# Design review: a minibinder against Paenibacillus shikimate kinase

The target was shikimate kinase from Paenibacillus.

Target sequence: MGTGKSTVGARLAEQLKLRFRDLDEEIASRMGRPIPDIFAERGEAYFRDQEGRILSLLLGEEISQIIATGGGAVLKEENRKRMKEQATVIHLTAEEATIVKRVRQDRSRPLLQGDVEERVRHLMTERRGLYDFAHLCVPTDSESVEQLCTRILSYIERN

Starting binder sequence: SALRYAIRDEGRSFEEALEEYRESDDPIRGAYYLLYELVGATEEERAELWRLIEEARAEPDPEARERLLDEIFDLLLEYFAEGYSGLFLVIRRQ

This is the structural model for those sequences.
């Protein structure tokens, strides 16, 4: 659970014979501290600055690789631009309906009793602009790791 | 980490994943980490959660601290439900 490694990303790197890196692991390693400690002691602005710097260093290396990152790296426009210009970016996402279903299953919380479907839809619509920079968006709800890898490989070969 | 990569959450709900952090031996540290993962929340929502986590960390009364942690984890679950961003694979070929 706490590793953060993408099974799809790692499998794809194996098939392509590329180095696989997880951005969170690289940040923790280079800063010598677990990310929760960095975040708690220095705050979000500091962490996002280091995240961007380390992402830029990884993208500047003269090697072929796959870097897995979460949504934090895409919050800054500079990071989105750098990733799109220097790499092929695949967004692996859950379907809106899956998110709504999981939220509605938690009936013990008064805050989750409202119009959850409308709130989830509204938020996903507002966030679409942050994710549209990706070259390919792959919903993952109904496909195996192997099916997802095959789909991504097909895309890479055509582009 | 499980919440950040929800596509790998094999049979676990968002609530179950958050509960693992809530029941950990350091839920304050877990809350800070989850705030880092909460990319769907606005800057204002993250700042509000930051202040609550700081309040819980500073709270000397164990029962009051537990109630603050319950509130924090309720809000974390709500904000994740609204804004999960998924995972990005950044593929660089020379």
């Amino acid at each position: 659970m706490g590793t953060g490694k993408s099974t799809v990303g790692a499998r794809l790197a194996e098939q392509l014979k590329l180095r696989f890196r997880d951005l969170d692991e690289e940040i923790a390693s280079r800063m010598g501290r677990p990310i929760p400690d960095i975040f708690a002691e220095r705050g979000e602005a500091y962490f996002r600055d280091q995240e961007g710097r380390i992402l830029s260093l990884l993208l500047g290396e003269e090697i072929s690789q796959i870097i897995a990152t979460g949504g934090g790296a895409v919050l800054k426009e500079e990071n989105r631009k750098r990733m799109k210009e220097q790499a092929t970016v695949i967004h692996l996402t859950a379907e809106e309906a899956t998110i709504v279903k999981r939220v509605r299953q938690d009936r013990s919380r008064p805050l989750l009793q409202g119009d959850v479907e409308e709130r989830v839809r509204h938020l996903m619509t507002e966030r679409r602009g942050l994710y549209d920079f990706a070259h390919l968006c792959v919903p993952t709800d109904s496909e195996s790791v192997e099916q997802l890898c095959t789909r991504i490989l097909s895309y890479i070969e055509r582009n | 980490s499980a919440l950040r990569y929800a596509i790998r959450d094999e049979g676990r709900s968002f609530e179950e994943a958050l509960e693992e952090y809530r029941e950990s031996d350091d839920p304050i540290r877990g809350a800070y980490y989850l705030l880092y993962e909460l990319v769907g929340a606005t800057e204002e929502e993250r700042a509000e959660l930051w202040r609550l986590i700081e309040e819980a960390r500073a709270e000397p009364d164990p029962e009051a601290r537990e109630r603050l942690l319950d509130e924090i984890f309720d809000l974390l679950l709500e904000y994740f439900a609204e804004g999960y961003s998924g995972l990005f694979l950044v593929i660089r070929r020379q």

All structures and all gains, losses and neutral effects described here were computed, not measured.

## Trial 1: D to Q at position 9, F to N at position 88

These mutations were computed to be favorable, and the variant became the incumbent. On the binder's strand, F88 had rested against target V74, H91, Y131 and F133. N88 kept the backbone pairing with target T69 and hydrogen-bonded to H91, suggesting that a small polar group suited this partly aromatic site. Binder Q9, in helix 1, only grazed the target. The pose also shifted, and neither mutation could be credited alone.

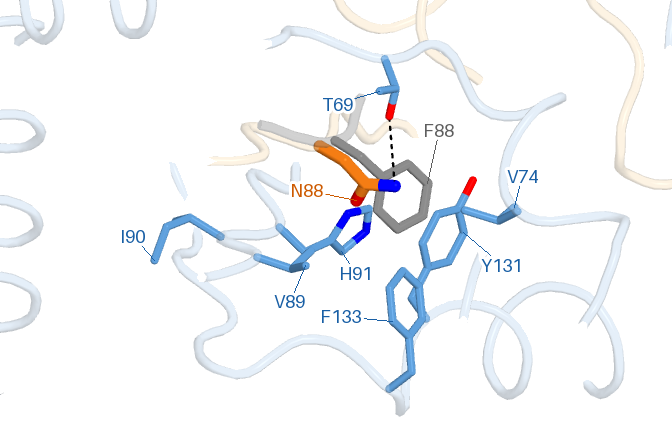
F to N at position 88 near target T69, H91 and Y131, with the old side chain gray, the new one orange and target residues blue. In every panel, a dashed line is a polar contact in that particular model; the description keeps to bonds found in a majority of the models.

## Trial 2: L to Y at position 87

Predicted binding was reduced, so the incumbent stayed. The new tyrosine preserved the strand's backbone pairing with target L92 and added a hydrogen bond to S6. However, binder helix 1 lost contacts with target G70, L92 and A94, which may have outweighed the local benefit.

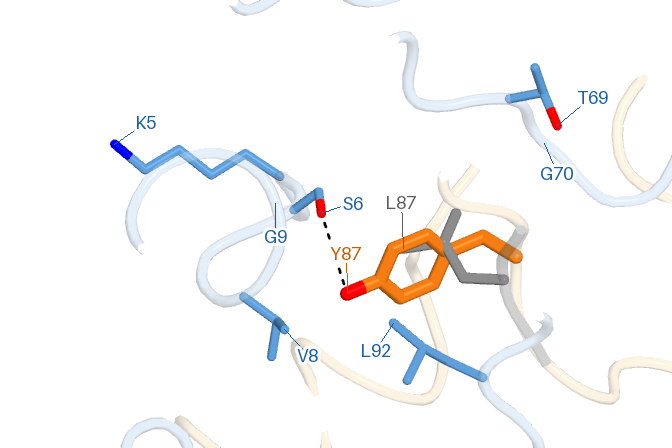
L to Y at position 87, beside target K5, S6 and L92.

## Trial 3: R to A at position 8, W to Q at position 50, Y to G at position 84

The set was predicted to be tolerated, with no clear gain, and was not kept. In binder helix 1, A8 gave up a salt bridge to target D141. In helix 4, Q50 replaced packing against target F39 and G43 with a hydrogen bond to the F39 backbone. Loop residue G84 lost tyrosine's hold on target H91, T93, R128 and Y131. Either these contacts were dispensable or new ones compensated.

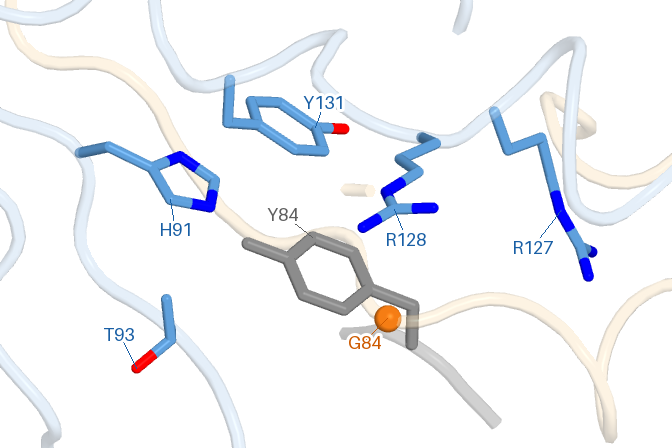
Y to G at position 84, with target H91, T93, R128 and Y131.

## Trial 4: F to H at position 80

This helix 5 mutation was expected to hurt and was dropped. Binder F80 had made no steady target contact, and H80 merely brushed target R102. The pose nevertheless moved and helix 1 lost packing contacts, so phenylalanine may have supported the binder's own structure.

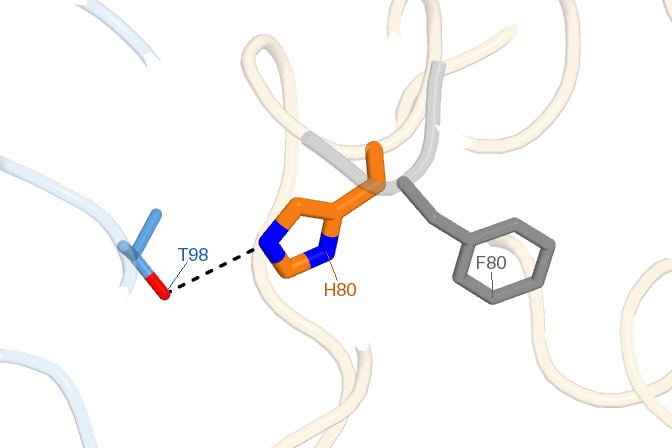
F to H at position 80, with target T98.

## Trial 5: Y to F at position 36, R to W at position 46, L to I at position 77

This combination was predicted to be severely damaging and was discarded. The complex could not be modelled reliably, leaving only the old contacts as clues. In helix 3, binder Y36 had hydrogen-bonded to target D24, and in helix 4, R46 had formed a salt bridge with target E44. Neither replacement could reproduce its predecessor's interaction. Binder L77, in helix 5, had been marginal to the interface. No single cause was isolated.

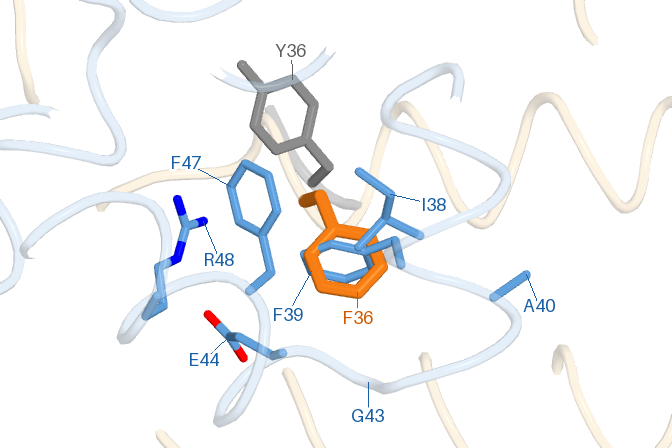
Y to F at position 36, overlaid on the earlier design's pose near target F39, F47 and R48.

## Trial 6: W to F at position 50, E to R at position 82, R to K at position 92

Predicted binding was essentially unchanged, and the incumbent remained. Binder F50 still touched target G43 but lost F39. In helix 5, R82 kept contact with target V120 and L123, despite bringing a positive charge near R119. On the strand, K92 reproduced arginine's hydrogen bonds to the backbone of target L59 and E61, suggesting that either basic residue could serve.

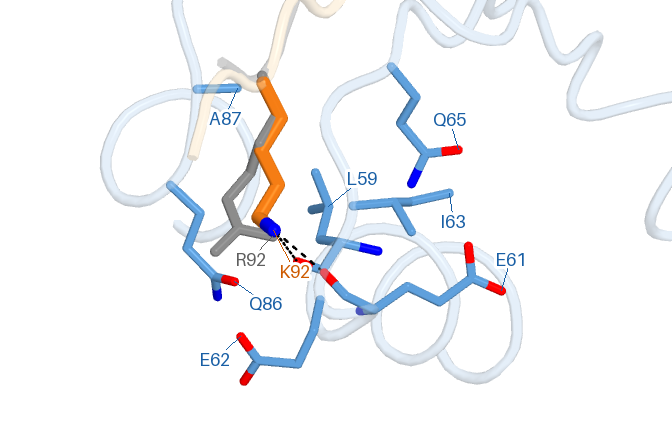
R to K at position 92, with target L59, E61 and Q65.

## Trial 7: Y to S at position 36, E to R at position 82, L to Y at position 87

Together these gave a predicted gain, and all were carried forward. Binder S36 lost tyrosine's contacts with target D24 and I35 but stayed against F39 and F47 and kept its backbone hydrogen bond to R48. Binder R82 lay against target L123, and Y87 again hydrogen-bonded to target S6.

Binder Y5 also settled against target G4, K5 and S6. Since Y87 alone had been unfavorable, its effect probably depended on context. The smaller residue at position 36 may have let helix 1 reseat, but that mutation was never tested alone.

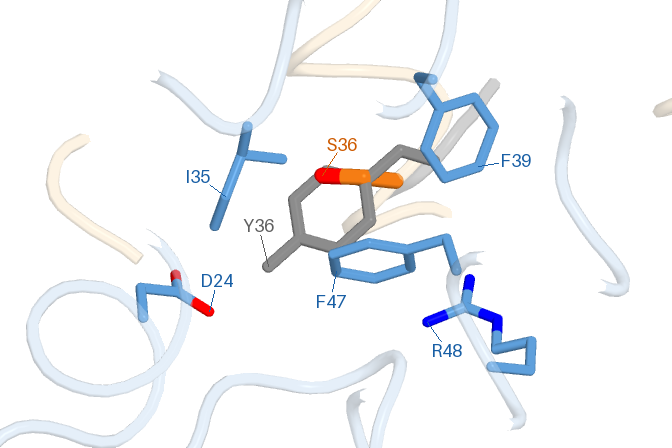
Y to S at position 36, with target D24, F39, F47 and R48.

## Trial 8: G to S at position 86

Serine was computed to be unfavorable and was not retained. Like glycine, it made only glancing target contacts from the loop preceding the binder's strand. Its neighbor Y87 lost a backbone hydrogen bond to target H91, so glycine's flexibility may have helped align the strand.

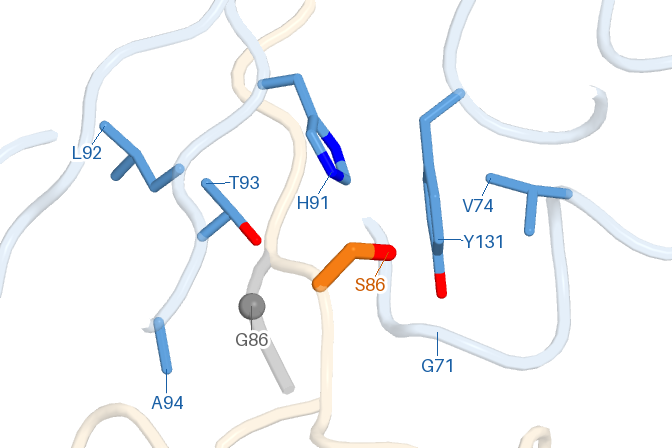
G to S at position 86, near target G71, H91, L92 and Y131.

## Trial 9: L to M at position 89

The result was a predicted loss, and leucine stayed. Methionine reached from the strand to target L12, I90 and I152 but left A68. Meanwhile, binder Y87 lost its hydrogen bond to target S6, and Y5 lost contact with target G4 and S6. The longer side chain may have fitted this hydrophobic site at its neighbors' expense.

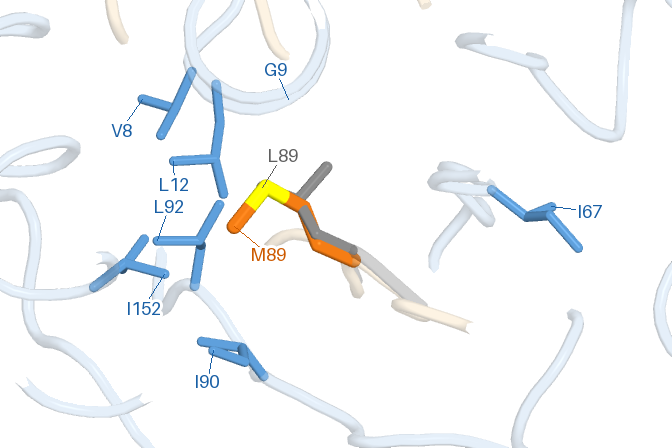
L to M at position 89, among target V8, L12, I90 and I152.

## Trial 10: Q to D at position 9, Y to W at position 87, I to P at position 91

These mutations were predicted to be damaging and were rejected. The binder's strand slipped in register: W87 took over the pairing with target T69 and occupied the site around V74, Y131 and F133. Binder P91, lacking a backbone NH, lost isoleucine's pairing with target T88 and its packing against I66 and I156. Binder D9 lost contact with target T7. The disturbed strand was a plausible cause.

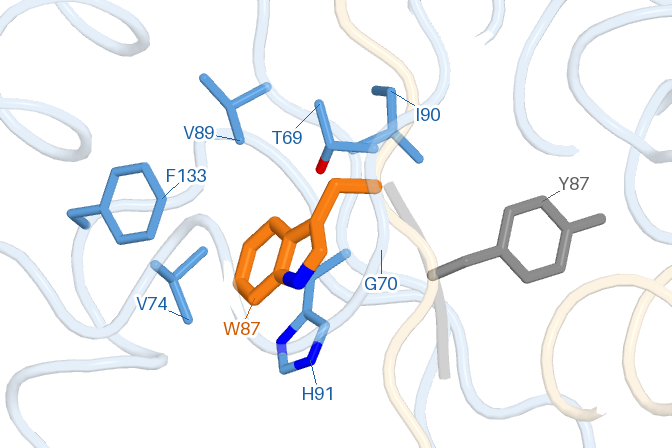
Y to W at position 87, with target T69, V74, H91 and F133.

## Trial 11: S to Q at position 36, G to A at position 40, E to K at position 45

This set reduced predicted binding, leaving the incumbent in place. Binder Q36 exchanged contact with target F47 for I35, while loop residue A40 and helix 4 residue K45 scarcely reached the target. Binder W50 lost its hydrogen bond to the backbone of target F39, but new packing appeared nearby. The contacts did not clearly explain the result.

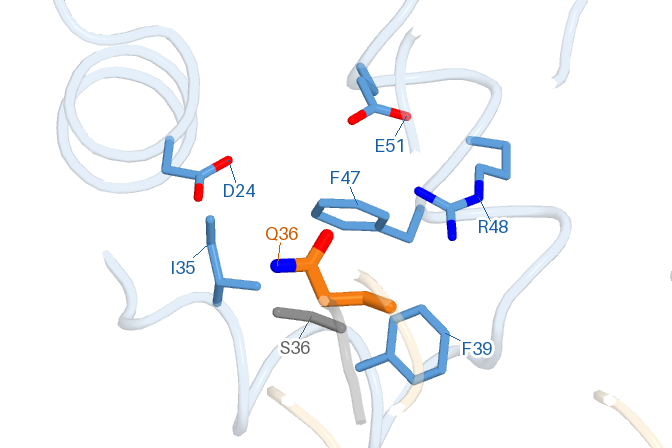
S to Q at position 36, near target I35, F39 and F47.

## Trial 12: Y to Q at position 5, L to V at position 35, G to T at position 86

A large predicted loss ruled this variant out. Binder Q5 surrendered tyrosine's packing against target G4, K5 and S6, and the shorter V35 in helix 3 no longer reached target F39. Binder T86 gained contacts with target G71, H91, T93 and Y131. Lost packing and a stiffer loop could both have contributed.

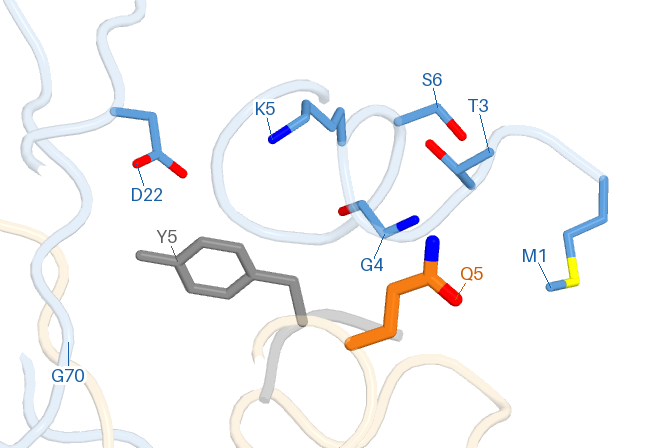
Y to Q at position 5, with target G4, K5, S6 and D22.

## Trial 13: T to R at position 42, G to L at position 86

These loop mutations were expected to hurt and were set aside. Both positions had been peripheral. Binder R42 now formed a salt bridge with target E126, while L86 paired with the backbone of target L92 and touched T140. However, binder Y5, R92 and Q94 lost packing contacts, again consistent with a cost to replacing G86.

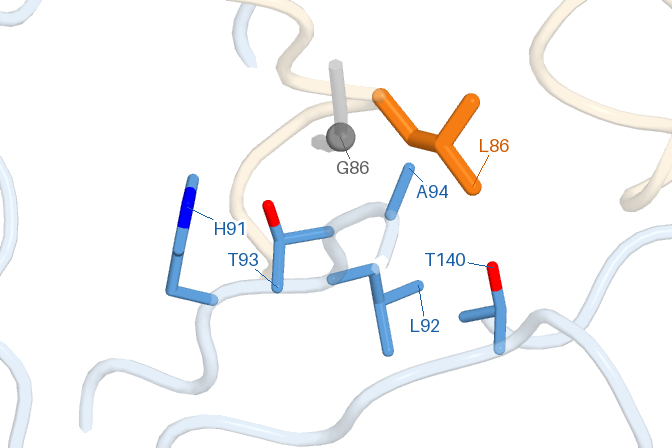
G to L at position 86, beside target L92 and T140.

## Trial 14: E to D at position 44, E to F at position 48, R to S at position 93

The combination was computed to be unfavorable and was not adopted. Binder positions 44 and 48, in helix 4, had no steady target contact before or after, and position 93, just past the strand, only skimmed the surface. Binder Y5 lost its packing against target G4, K5 and S6, suggesting an indirect effect that local contacts did not explain.

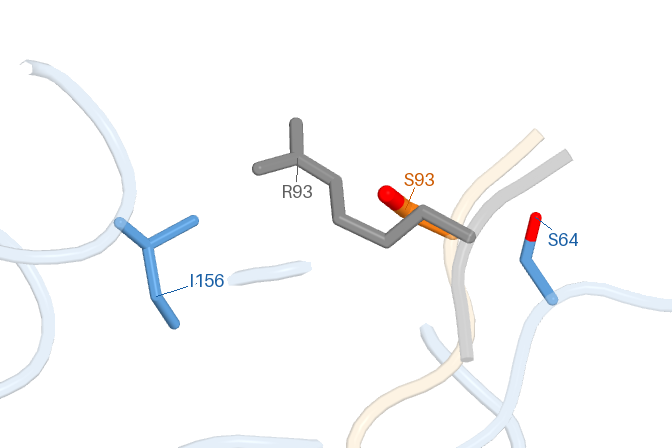
R to S at position 93, with target S64 and I156.

## Trial 15: R to Y at position 8

This mutation was predicted to be advantageous and joined the incumbent. Binder R8 had touched target A94, whereas Y8 lay against both T93 and A94 and made a backbone hydrogen bond to T140. Binder I7 and S13 also engaged target R102. The ring may have seated helix 1 well enough to offset lost hydrogen bonds to target R127 and T69.

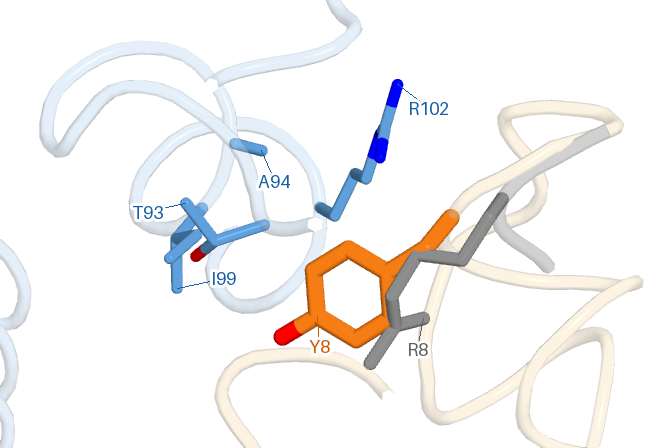
R to Y at position 8 near target T93, A94 and R102, with the old binder overlaid on the new pose.

## The final design

The trial 15 design was the best overall, with predicted binding greatly improved over the start and a confidently modelled interface. It carried the new residues Y8, Q9, S36, R82, Y87 and N88.

Final sequence: SALRYAIYQEGRSFEEALEEYRESDDPIRGAYYLLSELVGATEEERAELWRLIEEARAEPDPEARERLLDEIFDLLLEYFARGYSGYNLVIRRQ

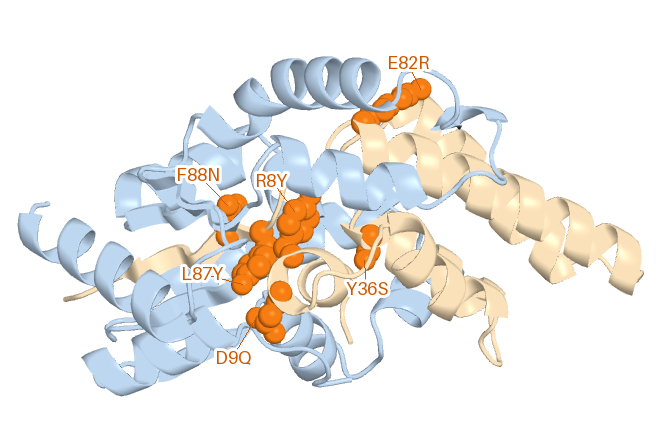
The final complex, with the target pale blue, the binder pale orange and side chains that differ from the start as orange spheres.

## What this target wants from a binder

The predictions favored a binder strand at positions 87 to 92, paired in register with the target's strands. It carried aliphatic residues at 89 to 91, with leucine preferred to methionine at 89. Binder Y87 and N88 supplied hydrogen bonds to target S6 and H91, and a basic residue at 92 reached the backbone of target L59 and E61.

In helix 1, the favored design placed aromatic Y5 against target G4 to S6, aromatic Y8 against target T93 and A94, and polar Q9 by target T7. Binder Y32, L35 and a small S36 covered target F39, while R46 paired with target E44. Among the retained mutations, only Y8 showed a predicted benefit on its own.

The predictions argued for keeping binder G86 and F80. Less directly, because these changes came in groups, they argued against proline in the strand, tryptophan at 87 and removing the ring at 5. Extra local contacts often accompanied a predicted loss when helix 1 or the strand gave up contacts elsewhere.